The target is a TfoX C-terminal domain-containing protein from Shewanella.

Target sequence: MNVDKLPGLGPKSTLWLNKIDIVTKDDLEKVGPVLTMIRLEREGFNPGLNMLYALVGAVEGIHWQEVARSRKAELVLALDSARELDKLS

Starting nanobody, numbered sequentially along the chain: QVQLQESGGGLVQPGGSLRLSCAASGFTSNVVLMSWVRQAPGEGREWVSYIVTSLGEPYYADSVKGRFTIARDNVKNTLYLLMDSLKSDDTAVYYCARISPRRSSGGFRKRDIVWGQGTQVTVSS

Backbone model:
């Protein structure tokens, strides 16, 4: 299933994902939502937290608004931590 | 209060395998991320693999993907790195790290990082 068919991912999200070679749901699952965010940032995009929620929701089959409501604090800290690890490399 | 101790390093030939362990002692809570980071001689640190606890899925650096496996045992409070198909480029000191929210601060955006002391992995023919 192409990412353009996944709930919560619109035309802009699809364009960004395709630029980093994420075309299908399987591609997204192999990379994972957090590393996808890091790769988008490295590509020069400025994805917001709604993008992270949408990526998690697309992988897990959950509405992105529910992801934001229930998991925001953990995902924000996880993304910030992953950014710090990425700076090591 | 928490301390991390890596073990399982050693000398191995190319193509060989090792399992690293990172045992935690002391009080730990609200761990957000657990990771392995390595540092080769004369180089900076390089992240190898991490687990985001709320997502459960592991993440790998491109240089190790398909060869290394990160795993955790919550009962033993231990993080593992299973290393297969080792190459000379994998020679490094391997550290584990845990990241949690900083306690009793006024802000949520600070974090505590705890590092282990490291275990040497040497891949040499």
């Amino acid at each position: 299933m192409n990412v353009d068919k996944l709930p919560g991912l619109g035309p802009k999200s699809t364009l960004w994902l395709n630029k980093i070679d994420i075309v299908t749901k399987d591609d997204l699952e192999k990379v994972g939502p957090v590393l996808t965010m890091i790769r988008l940032e490295r590509e020069g995009f400025n994805p917001g937290l709604n993008m992270l929620y949408a990526l998690v929701g697309a992988v897990e089959g959950i509405h992105w608004q529910e992801v934001a409501r229930s998991r925001k604090a953990e995902l924000v800290l996880a993304l910030d931590s992953a950014r710090e690890l990425d700076k090591l490399s | 209060q928490v301390q991390l101790q890596e073990s399982g390093g050693g000398l191995v030939q190319p193509g060989g395998s090792l399992r690293l362990s990172c045992a935690a002692s002391g009080f730990t809570s609200n761990v957000v991320l657990m990771s392995w980071v390595r540092q080769a001689p004369g180089e900076g640190r390089e992240w190898v693999s991490y687990i985001v606890t709320s997502l459960g899925e592991p993440y790998y650096a491109d240089s190790v993907k398909g060869r290394f496996t990160i795993a955790r045992d919550n009962v033993k409070n231990t993080l593992y790195l299973l290393m297969d198909s080792l190459k000379s480029d994998d020679t490094a000191v391997y550290y584990c790290a845990r990241i949690s929210p900083r306690r009793s601060s006024g802000g949520f955006r600070k974090r505590d990082i705890v590092w282990g002391q490291g275990t040497q992995v040497t891949v040499s023919s």

All structures and binding outcomes described here are computed, not measured.

## Round 1: V32L

What does V32L, in CDR1, do to the starting nanobody?

Prediction: Binding is weaker. Binder V32 rests against target L77 and A78, and with leucine there the nanobody cannot be placed reliably. The longer side chain may not fit so close to the helix. The starting sequence remains the working design.

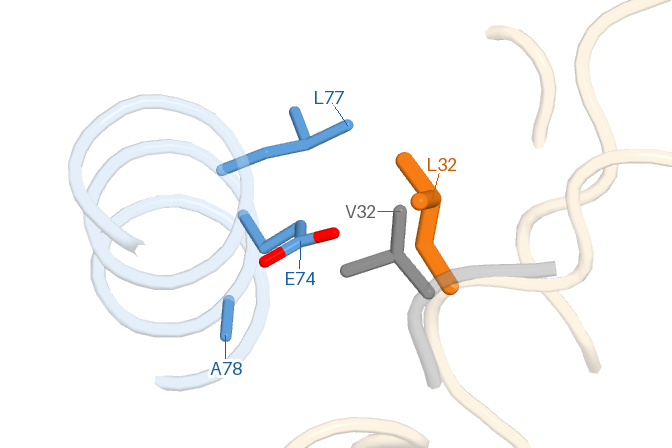
V32L is overlaid on the earlier design's pose, with the old side chain in gray, the new one in orange and target E74, L77 and A78 in blue. Each close-up shows one of several predicted models, with close polar atoms joined by dashes; a bond that most other predictions lack is treated as absent in the text.

## Round 2: R109Y/I113F

How does R109Y/I113F, in CDR3, affect binding?

Prediction: The variant is predicted to bind more tightly. Neither original residue touches the target consistently, nor does Y109 here, but F113 reaches target L85. A ring covering exposed leucine could explain the gain, though the mutations are not tested separately. Binder Y50 loses contact with target A82, and binder Y59 its hydrogen bond to the backbone of target V34. Both mutations are kept.

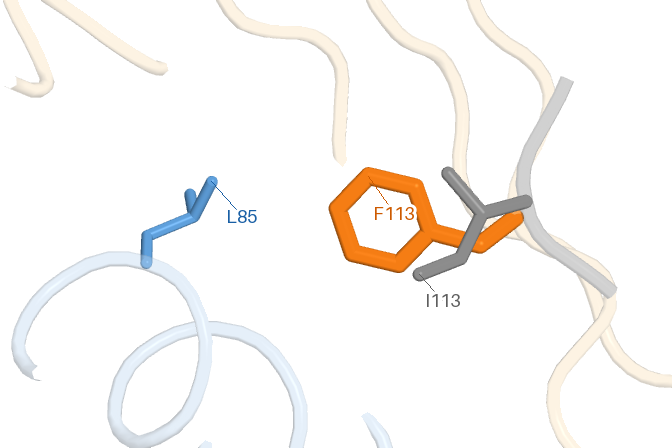
I113F is shown with target L85.

## Round 3: V32F/Y50L

What follows when V32F/Y50L alters CDR1 and CDR2 together?

Prediction: Binding is much weaker, and the pair is dropped. In the working design, V32 sits against target E74, L77 and A78, and Y50 against target L85. The variant has no dependable binding geometry. Crowding at position 32 would agree with round 1, but losing the tyrosine ring may also matter.

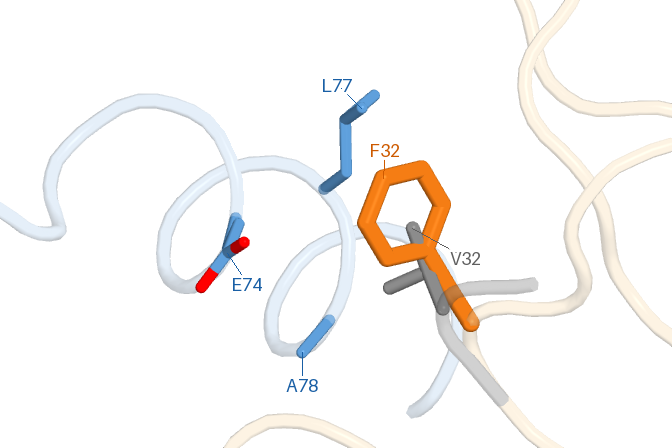
V32F appears with target E74, L77 and A78.

## Round 4: P101A

Does P101A, in CDR3, help or harm?

Prediction: It is predicted to be helpful. Alanine touches target L77 just as proline does. Elsewhere, binder L33 and Y50 gain contact with target A82, and binder Y59 recovers its hydrogen bond to the backbone of target V34. Removing proline's backbone constraint may let the nanobody settle better. P101A joins the working design.

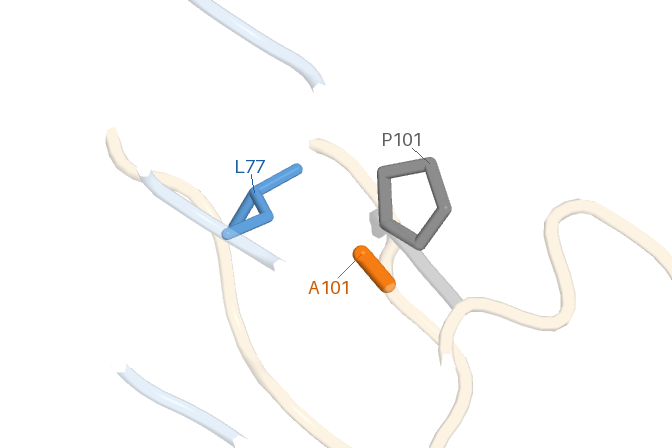
P101A is drawn beside target L77.

## Round 5: Y109F

What is the effect of removing a CDR3 hydroxyl with Y109F?

Prediction: The mutation is predicted to be harmless, leaving binding about the same. Binder Y109 by now lies against target L77, and phenylalanine does likewise, suggesting that this contact does not need the hydroxyl. The working design keeps Y109.

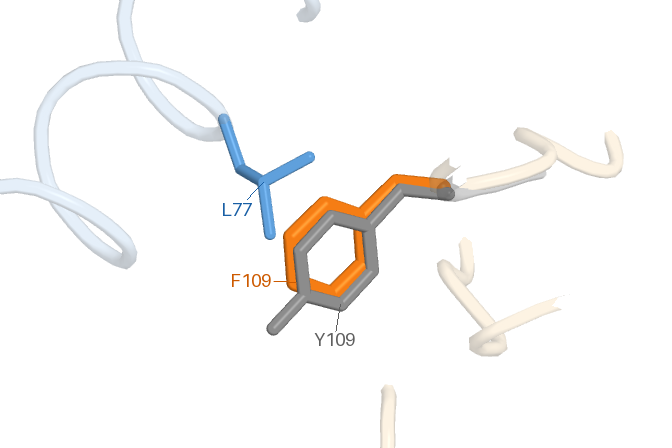
Y109F is shown with target L77.

## Round 6: I99V/A101L

How does CDR3 take I99V/A101L, which shortens one side chain and lengthens another?

Prediction: The variant is predicted to bind worse. Binder residue 99 moves from target S81 to L77, which residue 101 still touches. Binder Y109 shifts from target L77 to A73, and binder L33 loses target S81 and A82, although framework R45 gains target L88. The packing seems to be rearranged unfavorably, and neither mutation is kept.

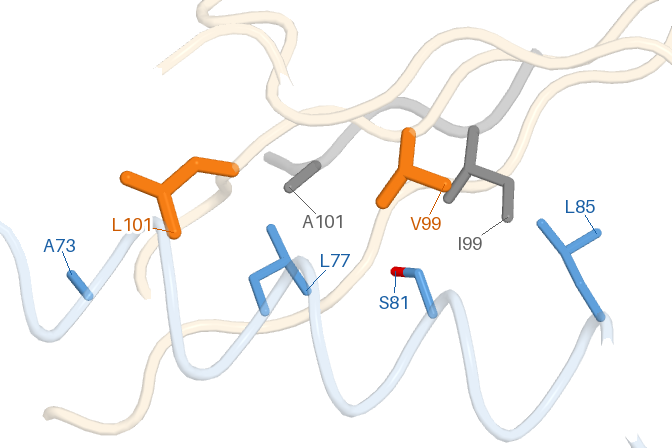
I99V/A101L appears with target A73, L77, S81 and L85.

## Round 7: F113Y

What happens when F113Y adds a hydroxyl in CDR3?

Prediction: Binding is weaker. Binder F113 lies against target E84, whereas tyrosine only grazes it, and binder L33 loses target A82. The hydroxyl may need room or hydration that displaces the ring. F113 stays.

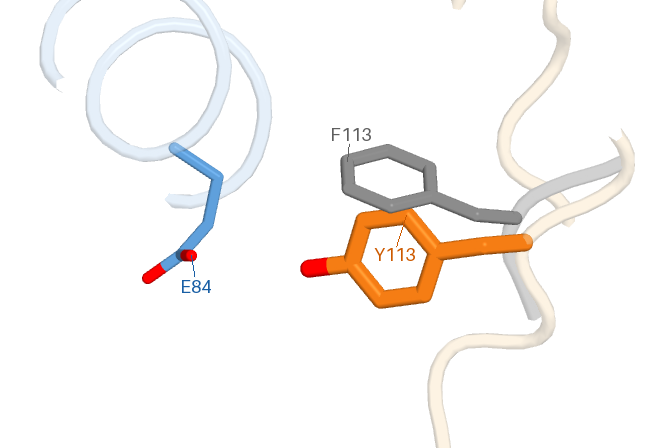
F113Y is drawn beside target E84.

## Round 8: V52D/D112G

How does the complex respond to V52D/D112G?

Prediction: The pair is predicted to destabilize it greatly, and is discarded. V52 in CDR2 lightly brushes target V34 and A78, while D112 in CDR3 has no lasting contact. No reliable bound arrangement emerges for the variant. A charge beside nonpolar residues is probably costly, and glycine could also loosen CDR3.

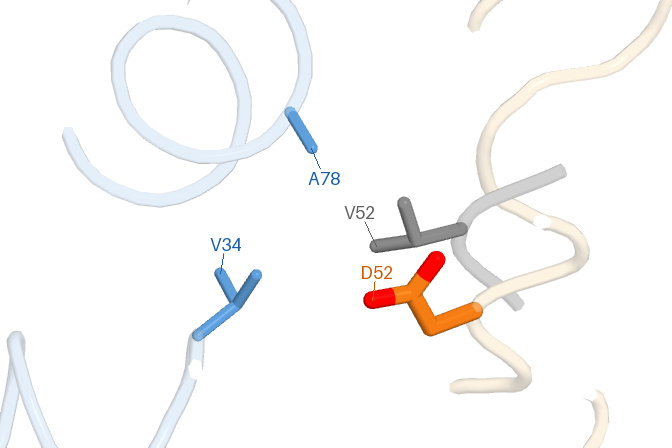
V52D is shown with target V34 and A78.

## Round 9: Y50H/Y109R

What comes of replacing two tyrosines through Y50H/Y109R?

Prediction: The nanobody is predicted to bind far more weakly. Binder Y50 covers target A82 and L85, and binder Y109 meets target L77; after the change, the binding geometry is uncertain. Histidine and arginine plausibly suit these nonpolar partners less well, though their effects cannot be separated. Both tyrosines remain.

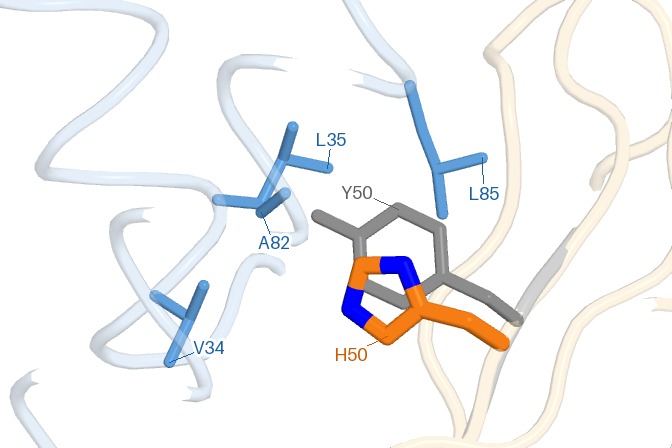
Y50H appears with target V34, L35, A82 and L85.

## Round 10: S104V/R111L

Which way does S104V/R111L, in CDR3, move binding?

Prediction: Binding is much stronger. Binder R111 touches target S81 and forms a salt bridge with target E84; leucine gives these up and rests against target D80. Binder V32 trades target A78 for S81, while position 104 has no persistent contact before or after. Exposed salt bridges often contribute little, but the contacts do not explain so large a gain or show which mutation supplies it. Both enter the working design.

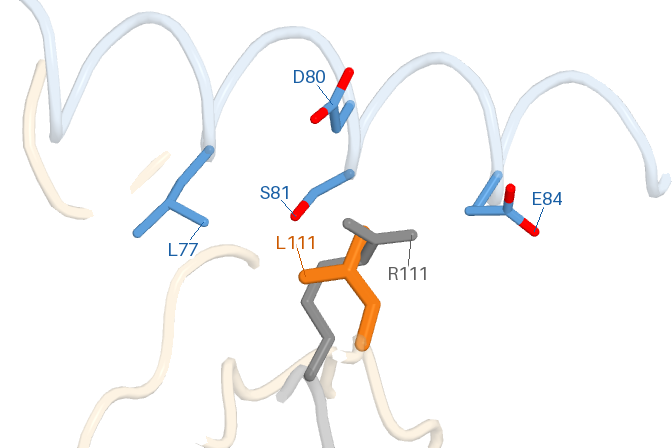
R111L is drawn with target L77, D80, S81 and E84.

## Round 11: V52D/F113R

What do the charges introduced by V52D/F113R do?

Prediction: The pair is predicted to be very harmful, and is not adopted. Binder V52 contacts target A78, and binder F113 lies across target E84 and L85. Arginine could in principle pair with that glutamate, but no convincing complex forms. V52D again accompanies a large loss, though it is never tested alone.

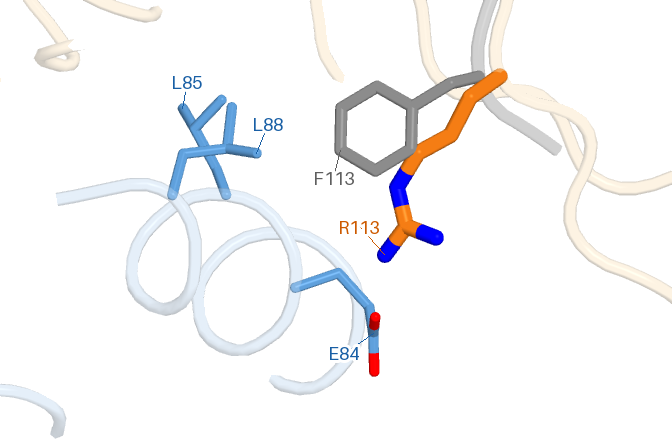
F113R is overlaid on the earlier design's pose, with target E84, L85 and L88.

## Round 12: S54R/I99T

How does the working design fare with S54R/I99T?

Prediction: It is predicted to bind far worse. In CDR2, arginine keeps the contact of S54 with target E74 but loses its backbone hydrogen bond to target R71. Binder T99 still touches target S81, now joined by binder L111, while binder S35 loses target L85. The missing hydrogen bond or the smaller, more polar residue 99 could be responsible. Neither mutation is kept.

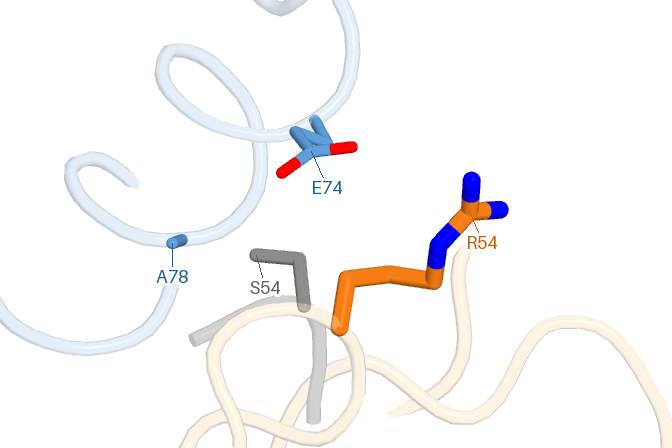
S54R is shown with target E74 and A78.

## Round 13: Y50W/L111W

What results from placing tryptophans in CDR2 and CDR3 with Y50W/L111W?

Prediction: Binding is much weaker. Binder Y50 sits against target L85 and binder L111 against target D80, whereas the variant cannot be positioned with confidence. One or both sites may lack room for an indole ring. The working design is unchanged.

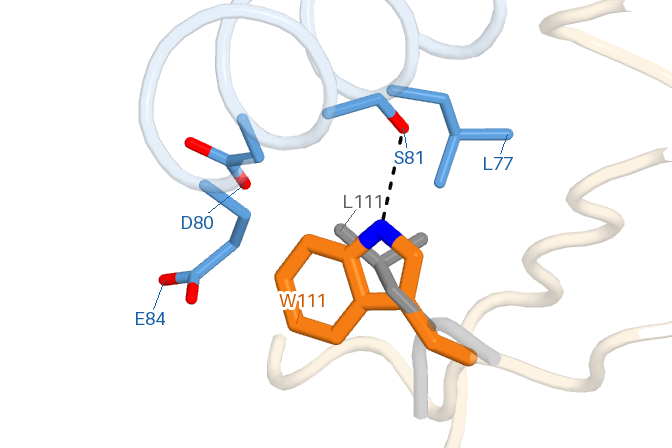
L111W appears with target L77, D80, S81 and E84.

## Round 14: S54F/L111H

Does S54F/L111H stabilize or destabilize the complex?

Prediction: It is predicted to destabilize the complex severely, and is set aside. Like arginine, F54 touches target E74 without the backbone hydrogen bond to target R71. Binder H111 keeps target D80 and adds S81, and binder V32 regains target A78. The cost may come from the lost bond, the ring at 111 or both.

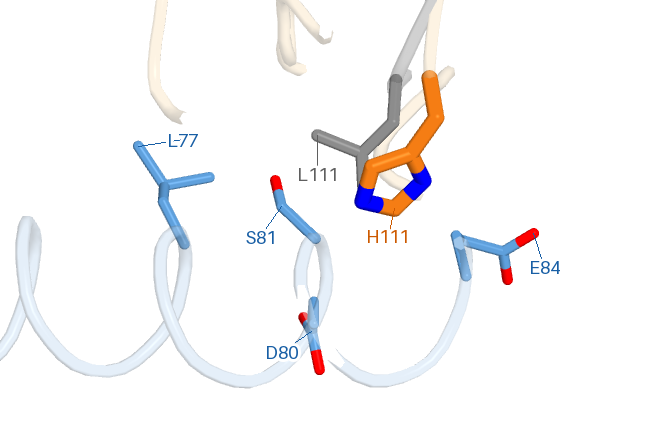
L111H is drawn with target L77, D80, S81 and E84.

## Round 15: L33Y/F113K

How does L33Y/F113K, spanning CDR1 and CDR3, change binding?

Prediction: The variant is predicted to bind much more weakly, and its placement is unresolved. Binder L33 contacts target S81 and L85, and binder F113 contacts target E84 and L85. A bulkier residue at one site and a charged one at the other probably disturb the nonpolar cover over that leucine. L33 and F113 stay.

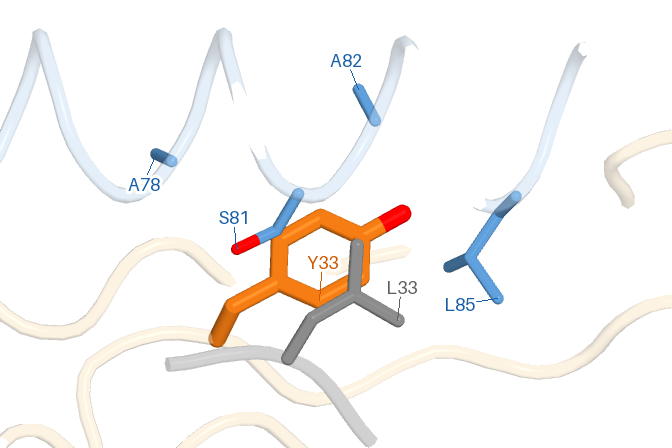
L33Y is shown with target A78, S81, A82 and L85.

## Round 16: S35R/S54R

What happens when S35R/S54R turns two serines into arginines?

Prediction: This is predicted to be highly harmful, so both serines remain. S35 in CDR1 touches target L85, while binder S54 engages target R71 and E74. The variant yields no trustworthy structure of the complex. Arginine may be too large and charged for position 35, and S54R also features in the loss in round 12.

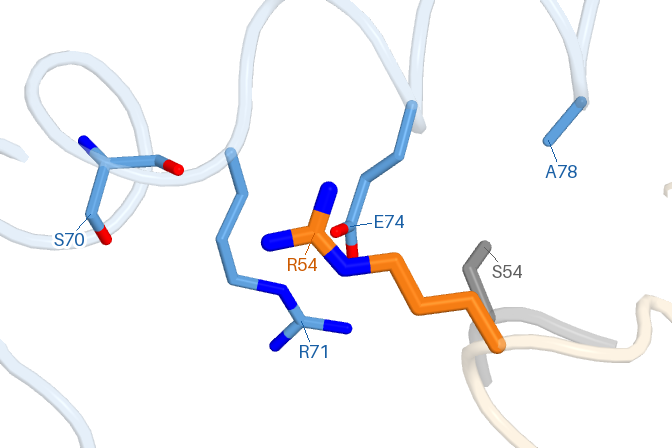
S54R is overlaid on the earlier design's pose, with target S70, R71, E74 and A78.

## Round 17: L111F

What does L111F do on its own?

Prediction: Binding is far weaker. Binder L111 touches target D80, and phenylalanine spreads over target L77, D80, S81 and E84, while binder A101 loses target L77. Despite its wider reach, the ring may disrupt neighboring packing, which would also fit the tryptophan and histidine variants. L111 is retained.

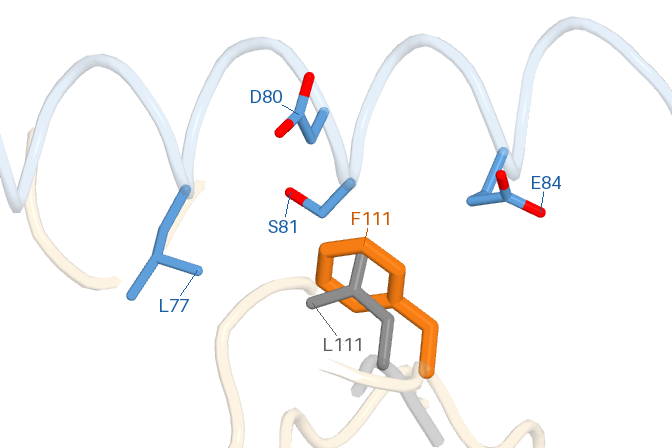
L111F appears with target L77, D80, S81 and E84.

## What this target wants

The best design is the one from round 10. It carries P101A/S104V/R109Y/R111L/I113F and is predicted to bind far better than the starting nanobody.

Final sequence: QVQLQESGGGLVQPGGSLRLSCAASGFTSNVVLMSWVRQAPGEGREWVSYIVTSLGEPYYADSVKGRFTIARDNVKNTLYLLMDSLKSDDTAVYYCARISARRVSGGFYKLDFVWGQGTQVTVSS

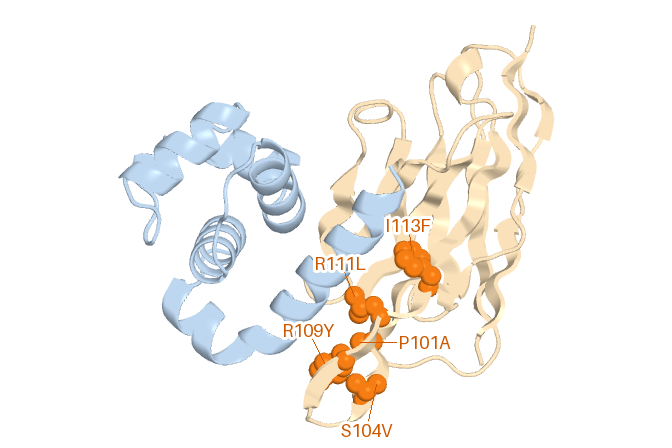
The whole final complex shows the target in pale blue and the binder in pale orange, with side chains that differ from the start as orange spheres.

The predictions favor largely nonpolar cover along the target helix from E74 to L88. Binder V32, A101 and Y109 meet target L77; binder V52 meets target A78; binder I99 meets target S81; and binder L33, S35, W47, Y50 and F113 surround target L85. Framework V37 and W115 cover target L88, and binder L55 contacts target V56 and L75.

Polar links complete the modelled interface: binder S54 has a backbone hydrogen bond with target R71, binder Y59 and K65 bond to the backbone of target V34 and K30 respectively, and binder D62 forms a salt bridge with target R39. Of these, only position 54 is varied.

Single mutations favor valine over leucine at binder position 32, alanine over proline at 101, leucine over phenylalanine at 111 and phenylalanine over tyrosine at 113, while 109 accepts tyrosine or phenylalanine. Paired mutations suggest, less firmly, keeping L33, Y50, V52, I99 and the small serines at 35 and 54. The predictions disfavor charges facing the nonpolar patches, extra bulk at close contacts and rings at 111, even when a larger side chain touches more of the target.